# Reading the interface of a helical minibinder, substitution by substitution

The target is an endonuclease/exonuclease/phosphatase family protein from a Paceibacterota bacterium, possibly a single domain of it.

Target sequence: MKLISLNIEGNKHLDDKILSFFAKEKADVLCLQEVFAKDIQTICQSTGLDKYSFVSQAKVTKDNPHLPTNGLWGLCVFAKNLSKTRKHYYNGNANQIPEFFAYQDPNSMNRCLLTVEIELDGEVYQLGTTHFTWSGEGKVSNLQKEHFTQLKSFLADYPEIIFCGDLNTPRGGQIYDQLAKMYKDNIPSKIDTTIDKDIHKSGKDIRLVTDALFTSPNYQVKKVRVVGGVSDHKAVVAEIKKK

Starting binder, 77 residues: MLTEEEELKLLKERQDKALEALDNSDVEAFEEMFEDIRNEYNDLMDKYGSKEVKNLFKDFAKEVRKKLRKIMAEKEQ

Predicted complex (target, then binder):
């Protein structure tokens, strides 16, 4: 099973970089963060991955200066065969979708572990993804520790899992390293960043691994690549088999 | 050693300076100030976690949104 995990930064790079990247890679599963609901059909049509599960983390406001569009925005998993969607909120809930304005508290939005089952070639893969609680400058925060306690509780219901996403917390930090004790960390040790300095609006050379791919022992991961030039984050691309 | 009240006053002063940049339509200067303000807010939330810290930033965000709407409306003229 070929998987991509990518924070796509809304619609900023979709038409000119991301759709062509997906067409080249031909992944079986996309685990995407910062997806506008209105772009889901375009992604399905362009990739042929016409099953999806979406979590609304926020409603991006019309007057947001950082994004050229607005509306429901959050997590989306795409595949050809996808079932048993579960949404585990460790902040907020499905019935209340907070507005998101660029200069408000980034932790006012919903935070969710989205889990699905992917069927491919007679095998069933248990997949989970999240866009974890934000903290400035790669520092661990008390809010992140609180949310991580809940996230660990949800993950405990899945003895077998492929867990990926934008964790907003770096390798070498307390939270990432606890996950690396629970699961195999599949990001190559030589990789020192998942942030694309050439696209990131700050222009800074941020050297943090915050986009992750963790697996339980029953999964084997091969051909892991961290690919730039597509978003303000780099894409994690991998081939995953059941052992 | 600063008290919570003294630290909130310092944060408020930085917020007011950033809002002044928006009053002058200087969005670039505001963006540079905002990053520091957000980082200080996170540090004070970790240190105190109080309603006063939370409300100070919430009120700031409301003023920022109001001033940015004004700037965008003036550019459409």
């Amino acid at each position: 099973m070929k998987l991509i995990s990518l924070n796509i930064e809304g619609n900023k790079h979709l038409d000119d970089k991301i759709l062509s990247f997906f067409a080249k890679e031909k992944a079986d599963v996309l685990c995407l963060q910062e997806v506008f609901a209105k772009d889901i059909q375009t992604i399905c049509q362009s990739t042929g991955l016409d099953k999806y599960s979406f979590v609304s983390q926020a409603k991006v406001t019309k007057d947001n200066p950082h994004l050229p569009t607005n509306g429901l925005w959050g997590l989306c998993v795409f595949a050809k065969n996808l079932s048993k969607t579960r949404k585990h909120y460790y902040n907020g809930n499905a019935n209340q979708i907070p507005e998101f304005f660029a200069y408000q508290d980034p932790n006012s939005m919903n935070r969710c572990l989205l889990t699905v089952e992917i069927e491919l070639d007679g095998e069933v893969y248990q997949l989970g993804t999240t866009h974890f609680t934000w903290s400035g400058e790669g520092k661990v925060s008390n809010l992140q520790k609180e949310h991580f306690t809940q996230l660990k509780s949800f993950l405990a219901d899945y003895p077998e899992i492929i867990f990926c996403g934008d964790l907003n917390t770096p390798r070498g930090g307390q939270i990432y390293d606890q996950l690396a004790k629970m699961y195999k960390d599949n990001i190559p040790s030589k990789i020192d960043t998942t942030i694309d300095k050439d696209i990131h609006k700050s222009g800074k050379d941020i050297r943090l691994v915050t986009d992750a791919l963790f697996t339980s022992p029953n999964y084997q991961v091969k051909k892991v690549r961290v690919v730039g030039g597509v978003s303000d984050h780099k894409a994690v691309v991998a081939e995953i088999k059941k052992k | 050693m600063l008290t919570e009240e003294e630290e909130l006053k310092l944060l408020k002063e930085r917020q007011d300076k950033a809002l002044e940049a928006l009053d002058n339509s200087d969005v670039e200067a505001f963006e540079e100030m905002f990053e520091d303000i957000r980082n200080e807010y996170n540090d004070l939330m970790d240190k105190y976690g109080s309603k006063e810290v939370k409300n100070l930033f919430k009120d700031f965000a409301k003023e920022v949104r109001k001033k940015l709407r004004k700037i965008m409306a003036e550019k459409e003229q």

The site consists mostly of target loops. It includes the stretches from Thr61 to His66, Glu99 to Pro106 and Trp134 to Ser141, along with Lys204 and the helical residue Asn142. The binder meets it with its second and third helices.

All structures and binding outcomes here come from computer prediction, not from measurement. Each variant is made from the best binder so far, called the incumbent, and is judged against it. Substitutions are always in the binder.

## 1. Arginine 38 to leucine

In the starting binder, Arg38 of helix 2 lies against the target's Trp134. Replacing it with leucine is predicted to be beneficial, and this variant becomes the incumbent.

Leu38 keeps that contact and also touches target Pro106. Both partners offer nonpolar rings, which probably suit a compact hydrocarbon side chain better than a long, charged one.

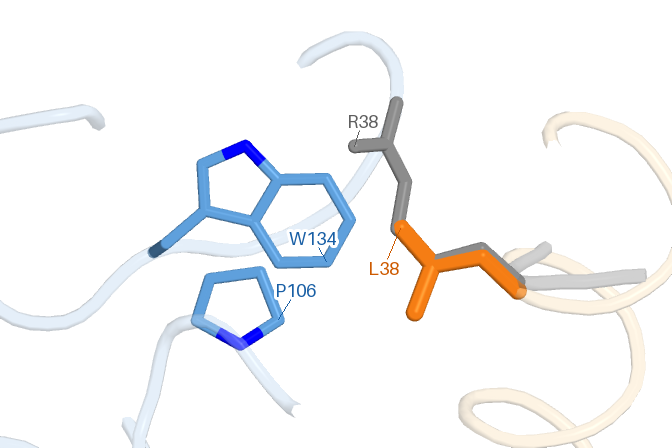
Arginine 38 to leucine beside target Pro106 and Trp134, with the old side chain in gray, the new one in orange and target residues in blue. Here and below, any dashes link polar atoms that lie close in one sampled model; the discussion ignores those that don't recur across predictions.

## 2. Glutamate 35 to aspartate, leucine 38 to proline, aspartate 46 to asparagine

All three positions lie in helix 2. Glu35 forms a salt bridge with target Lys204, Leu38 rests on target Pro106 and Trp134, and Asp46 sits against target Ser141 and Asn142, hydrogen bonding to the latter. The combination is predicted to be deleterious and is dropped.

Asp35 keeps the salt bridge. Pro38 loses Pro106, while Asn46 retains the hydrogen bonds but no longer packs against Asn142. A proline within a helix is a natural suspect, though its effect is not isolated here.

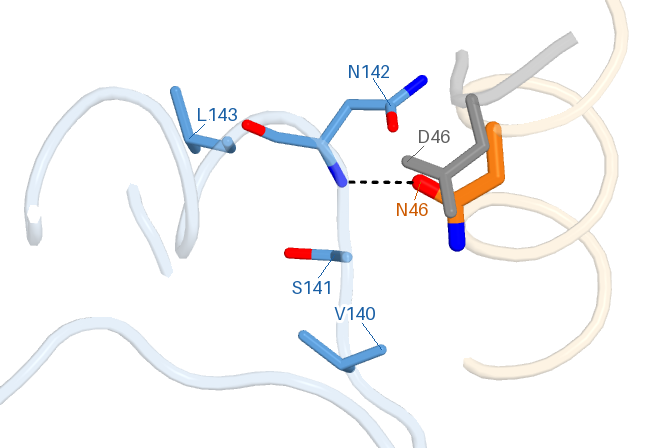
Aspartate 46 to asparagine, with target Val140, Ser141, Asn142 and Leu143.

## 3. Glutamate 31 to leucine

Glu31, in helix 2, leans on the target's Tyr103 and hydrogen bonds to it. Leucine here is predicted to be neutral, so the incumbent stays.

Leu31 still touches the ring but cannot form the hydrogen bond. Elsewhere, binder Asp43 gains a salt bridge with target Lys139, and binder Val64 reaches target Phe101. Either the lost bond matters little or these gains offset it.

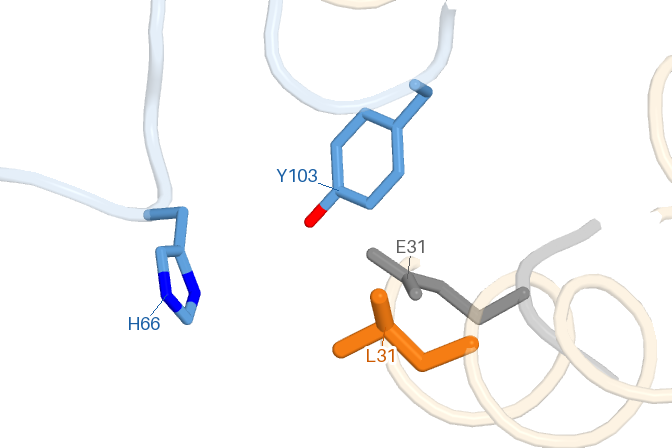
Glutamate 31 to leucine, with target His66 and Tyr103.

## 4. Aspartate 46 to lysine, phenylalanine 57 to glutamate, arginine 65 to lysine

Asp46 contacts target Ser141 and Asn142. In helix 3, Phe57 covers target Gln104 and Asp105, while Arg65 lies along target Thr61, Asp63 and Phe101 and forms salt bridges with Asp63 and Glu99. Together the substitutions are predicted to be severely harmful, and none is kept.

The model cannot place this binder reliably, so there are no new contacts to read. Plausible causes include the charge reversal at 46, an acid placed near Asp105, and the loss of arginine's broad charged group.

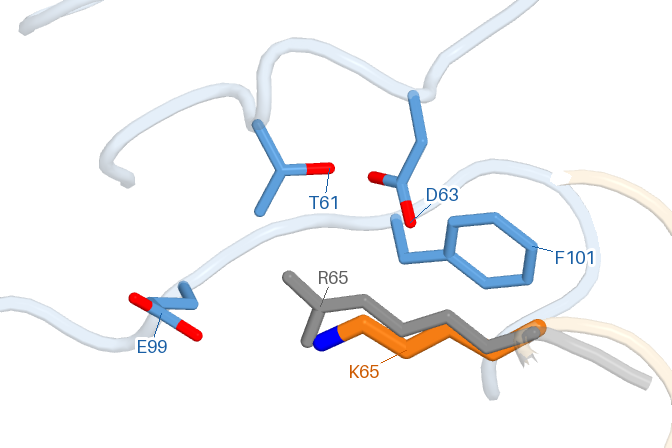
Arginine 65 to lysine, with target Thr61, Asp63, Glu99 and Phe101.

## 5. Asparagine 42 to serine

In the incumbent, Asn42 of helix 2 only grazes the target's Trp134 and Gly136. Serine is predicted to be strongly beneficial, and the variant takes over as incumbent.

Ser42 settles against Trp134 and hydrogen bonds to the backbone of Gly136. Binder Glu31, Asp43 and Val64 also pick up contacts with target His66, Lys139 and Phe101, respectively. The smaller side chain probably lets the helix seat more closely while still offering a polar group to the loop.

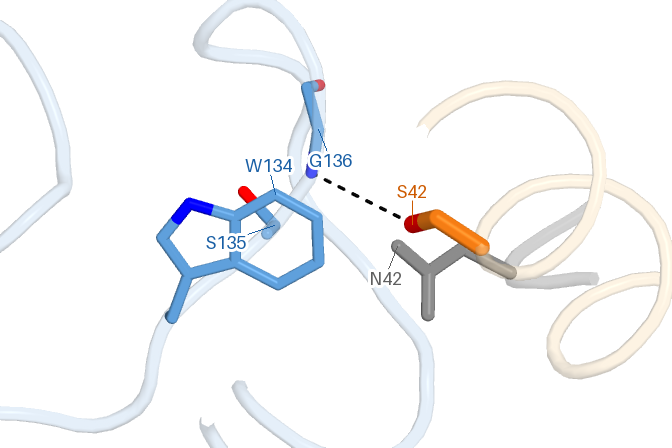
Asparagine 42 to serine, with target Trp134, Ser135 and Gly136.

## 6. Aspartate 46 to proline

Asp46 rests on target Ser141 and Asn142, and its hydrogen bonds to Asn142 involve the backbones of both partners. The prediction for proline is highly deleterious, and the incumbent stands.

Pro46 touches target Asn142 and Leu143 but makes none of those bonds. Binder Glu31, Ser42 and Val64 lose packing too. Proline has neither a backbone NH nor a polar side chain, which likely undoes this attachment and shifts the binder.

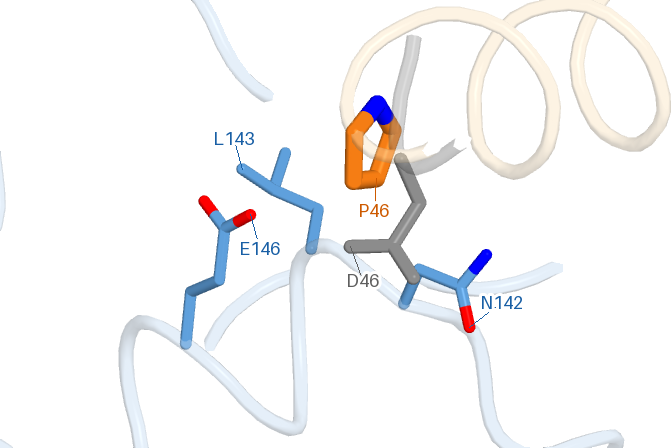
Aspartate 46 to proline, with target Asn142, Leu143 and Glu146 and the old binder laid onto the new pose.

## 7. Leucine 38 to tryptophan

Leu38 nestles against the target's Pro106 and Trp134. Tryptophan in its place is predicted to be very harmful and is not carried forward.

Trp38 reaches the same partners, but its neighbors rearrange. Binder Glu35 leaves target Lys204 for Trp134 and the Glu137 backbone, and binder Val27 meets target Pro65. Binder Asn39 loses its packing on Glu137, and binder Tyr41 its hydrogen bond to target Asp105. The large ring seems to fit only by displacing the surrounding interface.

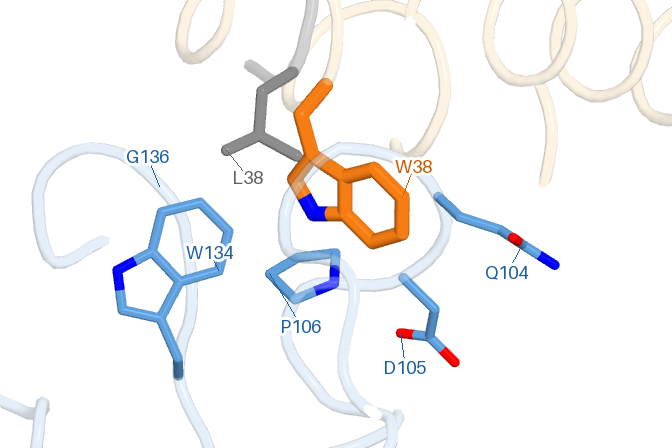
Leucine 38 to tryptophan, with target Gln104, Asp105, Pro106, Trp134 and Gly136.

## 8. Glutamate 31 to glutamine

Glu31 now touches and hydrogen bonds to both His66 and Tyr103 of the target. The amide is predicted to be harmless but no improvement, so glutamate remains.

Gln31 keeps only the hydrogen bond to Tyr103. Neither the negative charge nor the His66 contact appears essential in this setting.

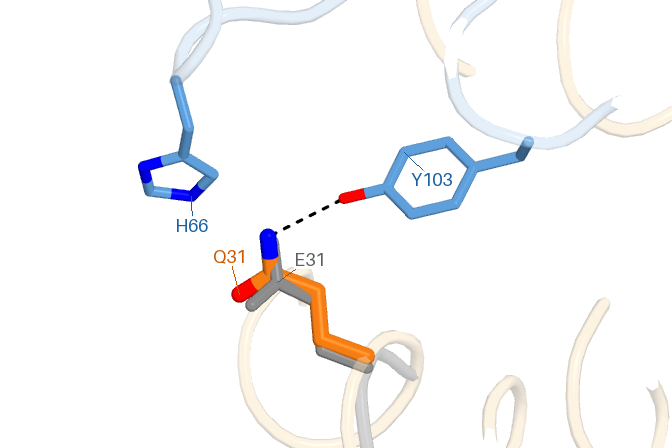
Glutamate 31 to glutamine, with target His66 and Tyr103.

## 9. Asparagine 39 to arginine

Asn39, in helix 2, lies against target Glu137. Arginine is predicted to be deleterious, leaving the incumbent in place.

Arg39 does form a salt bridge with Glu137. However, binder Ser42 loses its bond to target Gly136, binder Asp43 its bridge to target Lys139, and binder Glu31 its packing on target His66. An exposed ion pair is often worth little, and this one apparently costs more than it returns.

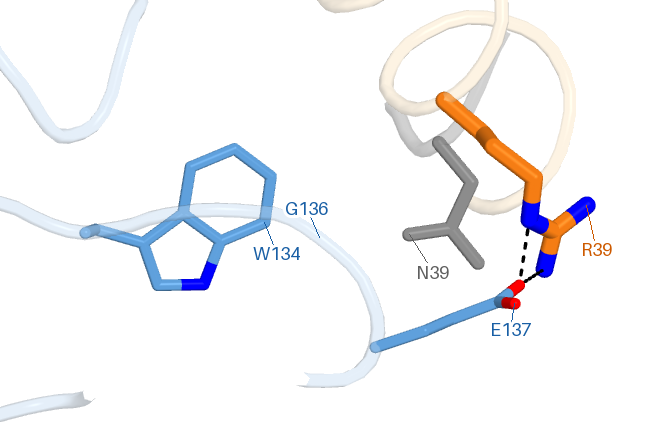
Asparagine 39 to arginine, with target Trp134, Gly136 and Glu137.

## 10. Phenylalanine 30 to tryptophan, glutamate 31 to proline, leucine 68 to tyrosine

All three binder residues touch target Tyr103. Phe30 does so from helix 2, Glu31 also engages target His66, and Leu68 in helix 3 also meets target Pro65 and Phe101. This set is predicted to be harmful and is discarded.

Trp30 and Tyr68 keep their predecessors' partners, but Pro31 loses the hydrogen bonds and only brushes Tyr103. Binder Met72 comes off target Asp63. Helix strain from proline or crowding by the larger rings could each contribute.

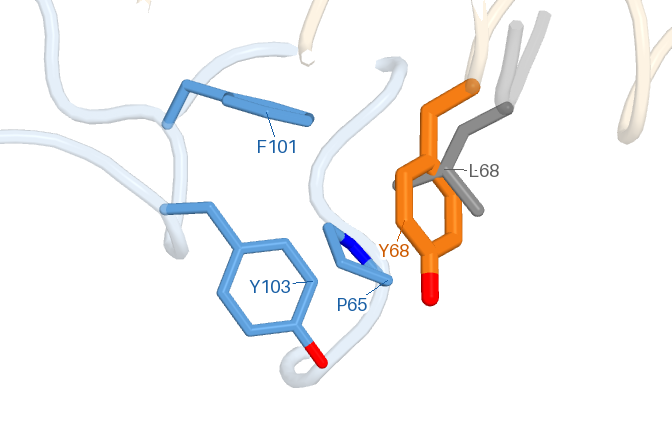
Leucine 68 to tyrosine, with target Pro65, Phe101 and Tyr103.

## 11. Leucine 38 to tyrosine, aspartate 43 to methionine, alanine 61 to tryptophan

In helix 2, Leu38 contacts target Pro106 and Trp134, and Asp43 pairs with target Lys139. Ala61, in helix 3, touches target Gln104. The variant is predicted to be strongly deleterious and is set aside.

No dependable bound arrangement emerges. Tyrosine at 38 may crowd the interface as tryptophan seems to, but the added bulk at 61 and the removed charge at 43 could also be responsible.

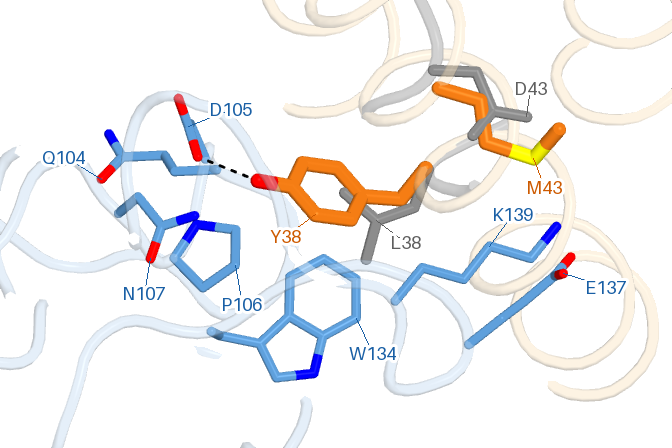
Leucine 38 to tyrosine and aspartate 43 to methionine, with target Gln104, Asp105, Pro106, Asn107, Trp134, Glu137 and Lys139.

## 12. Glutamate 31 to aspartate, lysine 62 to asparagine, methionine 72 to glutamine

Glu31 packs and hydrogen bonds with target His66 and Tyr103. In helix 3, Lys62 has no persistent partner, and Met72 touches target Asp63. These substitutions are predicted to be helpful as a group, and all three enter the incumbent.

Asp31 keeps the hydrogen bonds without the packing, while neither Asn62 nor Gln72 holds a stable contact with the target. The contacts do not explain the gain, and no single substitution can take the credit.

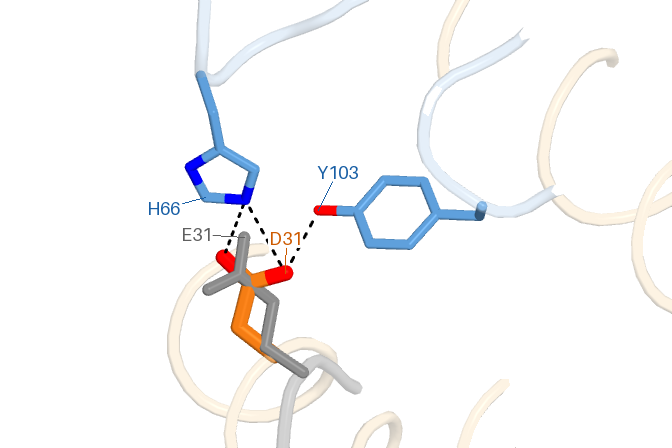
Glutamate 31 to aspartate, with target His66 and Tyr103.

## 13. Phenylalanine 34 to proline

Phe34, in helix 2, presses against the target's Tyr103. Proline here is predicted to be very harmful, so phenylalanine stays.

Pro34 still touches Tyr103, but binder Asp31 loses its bond to target His66. Binder Val64 and Arg65 slip off target Phe101 and Thr61, respectively. New contacts from binder Asn39 and Ala61 to target Glu137 and Phe101 do not compensate. Proline probably distorts the helix as well as removing a broad aromatic surface.

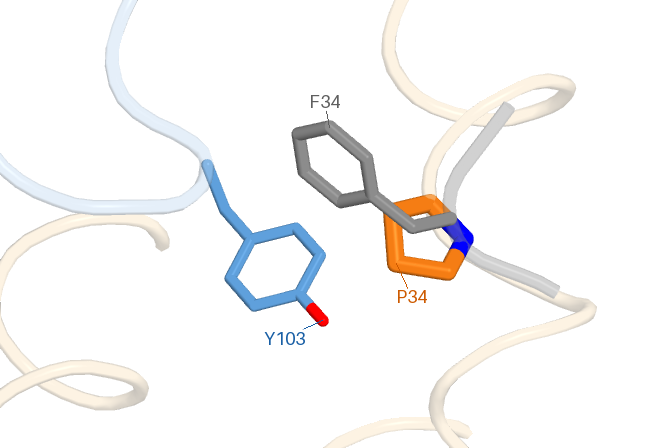
Phenylalanine 34 to proline, with target Tyr103.

## 14. Phenylalanine 57 to histidine

Phe57 lies across target Gln104 and Asp105. With histidine, the effect is predicted to be neutral, and the incumbent is unchanged.

His57 keeps Gln104, gives up Asp105 and hydrogen bonds to the backbone of target Tyr103. Trading some packing for a polar bond seems to be an even exchange on this polar stretch of loop.

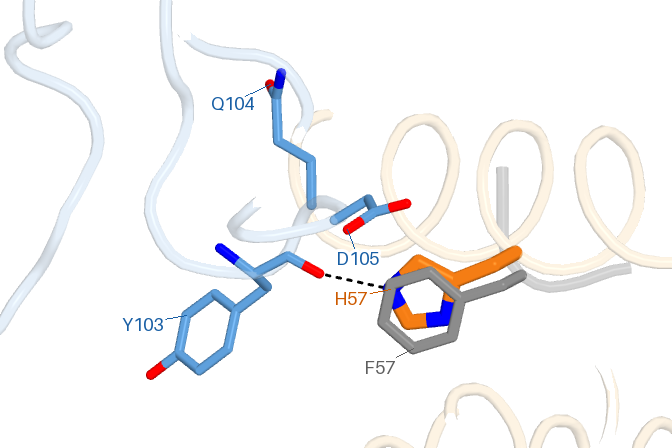
Phenylalanine 57 to histidine, with target Tyr103, Gln104 and Asp105.

## 15. Aspartate 31 to threonine

Asp31 hydrogen bonds to the target's His66 and Tyr103. Threonine is predicted to be deleterious and is not adopted.

Thr31 bonds only to Tyr103. Losing His66 is an incomplete explanation, because glutamine lost it at no evident cost in an earlier incumbent. Threonine's short, branched side chain may also sit less comfortably in the helix.

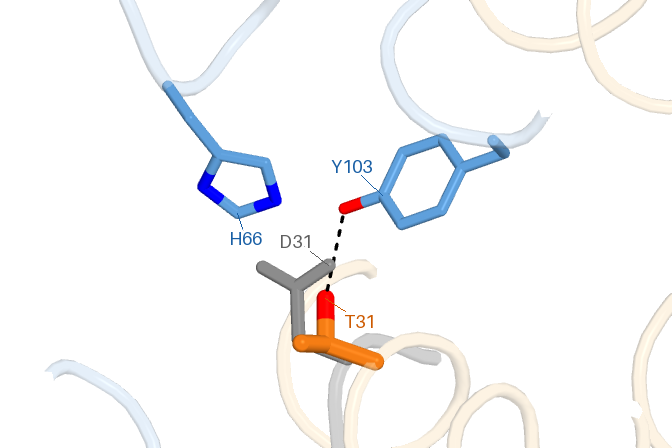
Aspartate 31 to threonine, with target His66 and Tyr103.

## 16. Leucine 38 to phenylalanine

Leu38 sits against target Pro106 and Trp134. Phenylalanine is predicted to be highly deleterious, and leucine is retained.

Phe38 touches both partners, but binder Ser42 loses Trp134 and its bond to target Gly136, and binder Tyr41 stops packing on target Asp105. Binder Asp36 also comes close to the similarly charged target Glu137. As with tryptophan, a rigid ring likely takes more room than this spot allows.

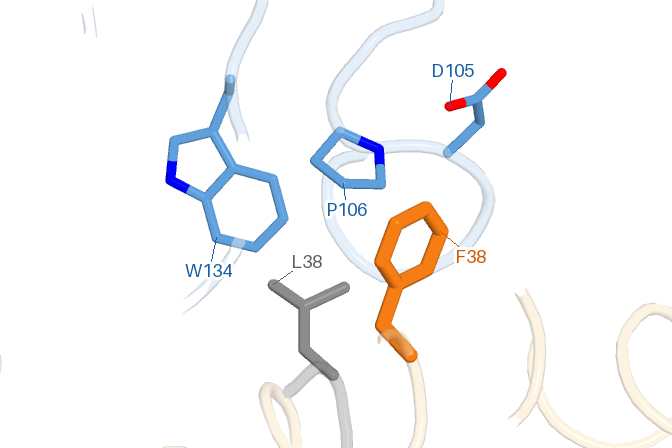
Leucine 38 to phenylalanine, with target Asp105, Pro106 and Trp134.

## 17. Tyrosine 41 to lysine

Tyr41, in helix 2, both rests on target Asp105 and hydrogen bonds to it. The switch to lysine is predicted to be severely harmful, so the incumbent holds.

Lys41 forms a salt bridge with Asp105, and binder Asp31 gains packing on target Tyr103. Yet binder Ser42 loses its bond to target Gly136, and binder Asp46 loses a bond to target Asn142. The tyrosine ring may brace this part of the interface in a way a flexible chain cannot.

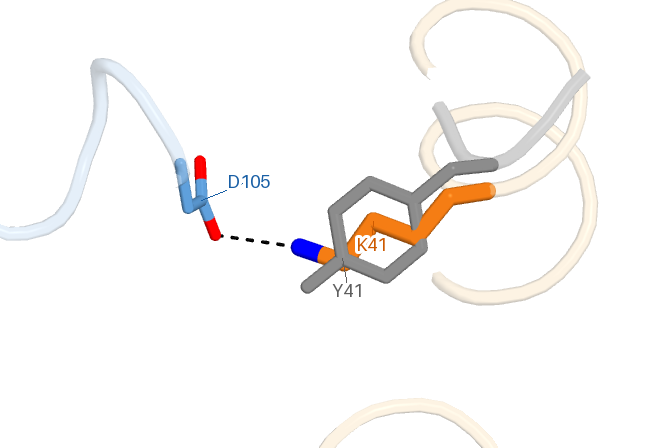
Tyrosine 41 to lysine, with target Asp105.

## 18. Aspartate 46 to alanine

Asp46 packs against target Ser141 and Asn142 and hydrogen bonds to the latter. Alanine is predicted to be harmful and is not kept.

Ala46 has no lasting contact with the target. Even the backbone bonding disappears, suggesting that the aspartate side chain holds this segment in position. The penalty is smaller than with proline, perhaps because alanine preserves a normal backbone.

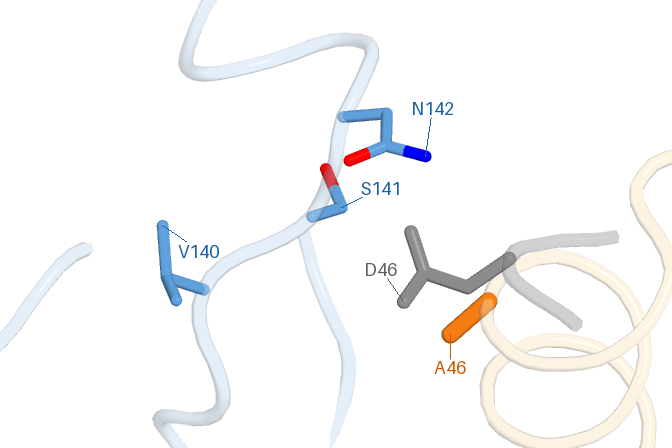
Aspartate 46 to alanine, with target Val140, Ser141 and Asn142.

## The resulting binder and what the target favors

The best design is variant 12. It carries arginine 38 to leucine, asparagine 42 to serine, glutamate 31 to aspartate, lysine 62 to asparagine and methionine 72 to glutamine. It is predicted to be a large improvement on the start, and its interface is modelled with confidence.

Final sequence: MLTEEEELKLLKERQDKALEALDNSDVEAFDEMFEDILNEYSDLMDKYGSKEVKNLFKDFANEVRKKLRKIQAEKEQ

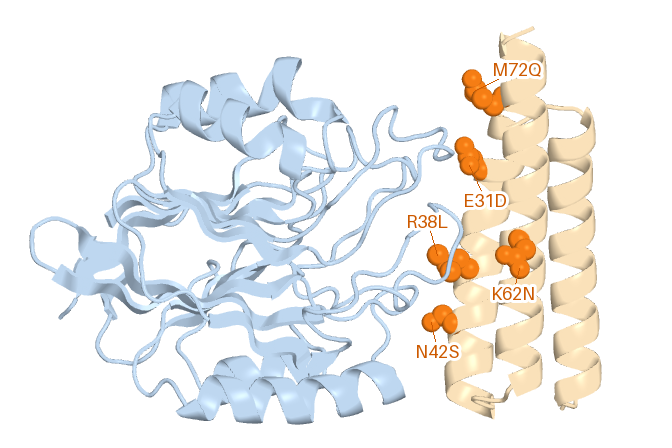
The whole final complex, with the target in pale blue, the binder in pale orange and side chains that differ from the start as orange spheres.

The predictions favor a close fit along binder helix 2. Position 38 suits a medium aliphatic side chain, leucine, against target Pro106 and Trp134. Position 42 suits a small hydroxyl that can reach the target's Gly136 backbone. Binder Tyr41 at target Asp105 and binder Asp46 at target Asn142 are both worth preserving.

Target Tyr103 is surrounded by the binder's nonpolar Phe30, Phe34, Val64 and Leu68, with Asp31 supplying a hydrogen bond. Position 31 is fairly tolerant, though threonine is disfavored, and position 57 accepts phenylalanine or histidine. The modelled salt bridges join binder Glu35 to target Lys204, Asp43 to Lys139, Arg65 to Asp63 and Glu99, and Arg69 to Asp63, although none is tested alone.

The predictions argue against aromatic rings at 38, prolines in helix 2, and long basic side chains at 39 or 41, where a new salt bridge comes at the expense of neighboring contacts.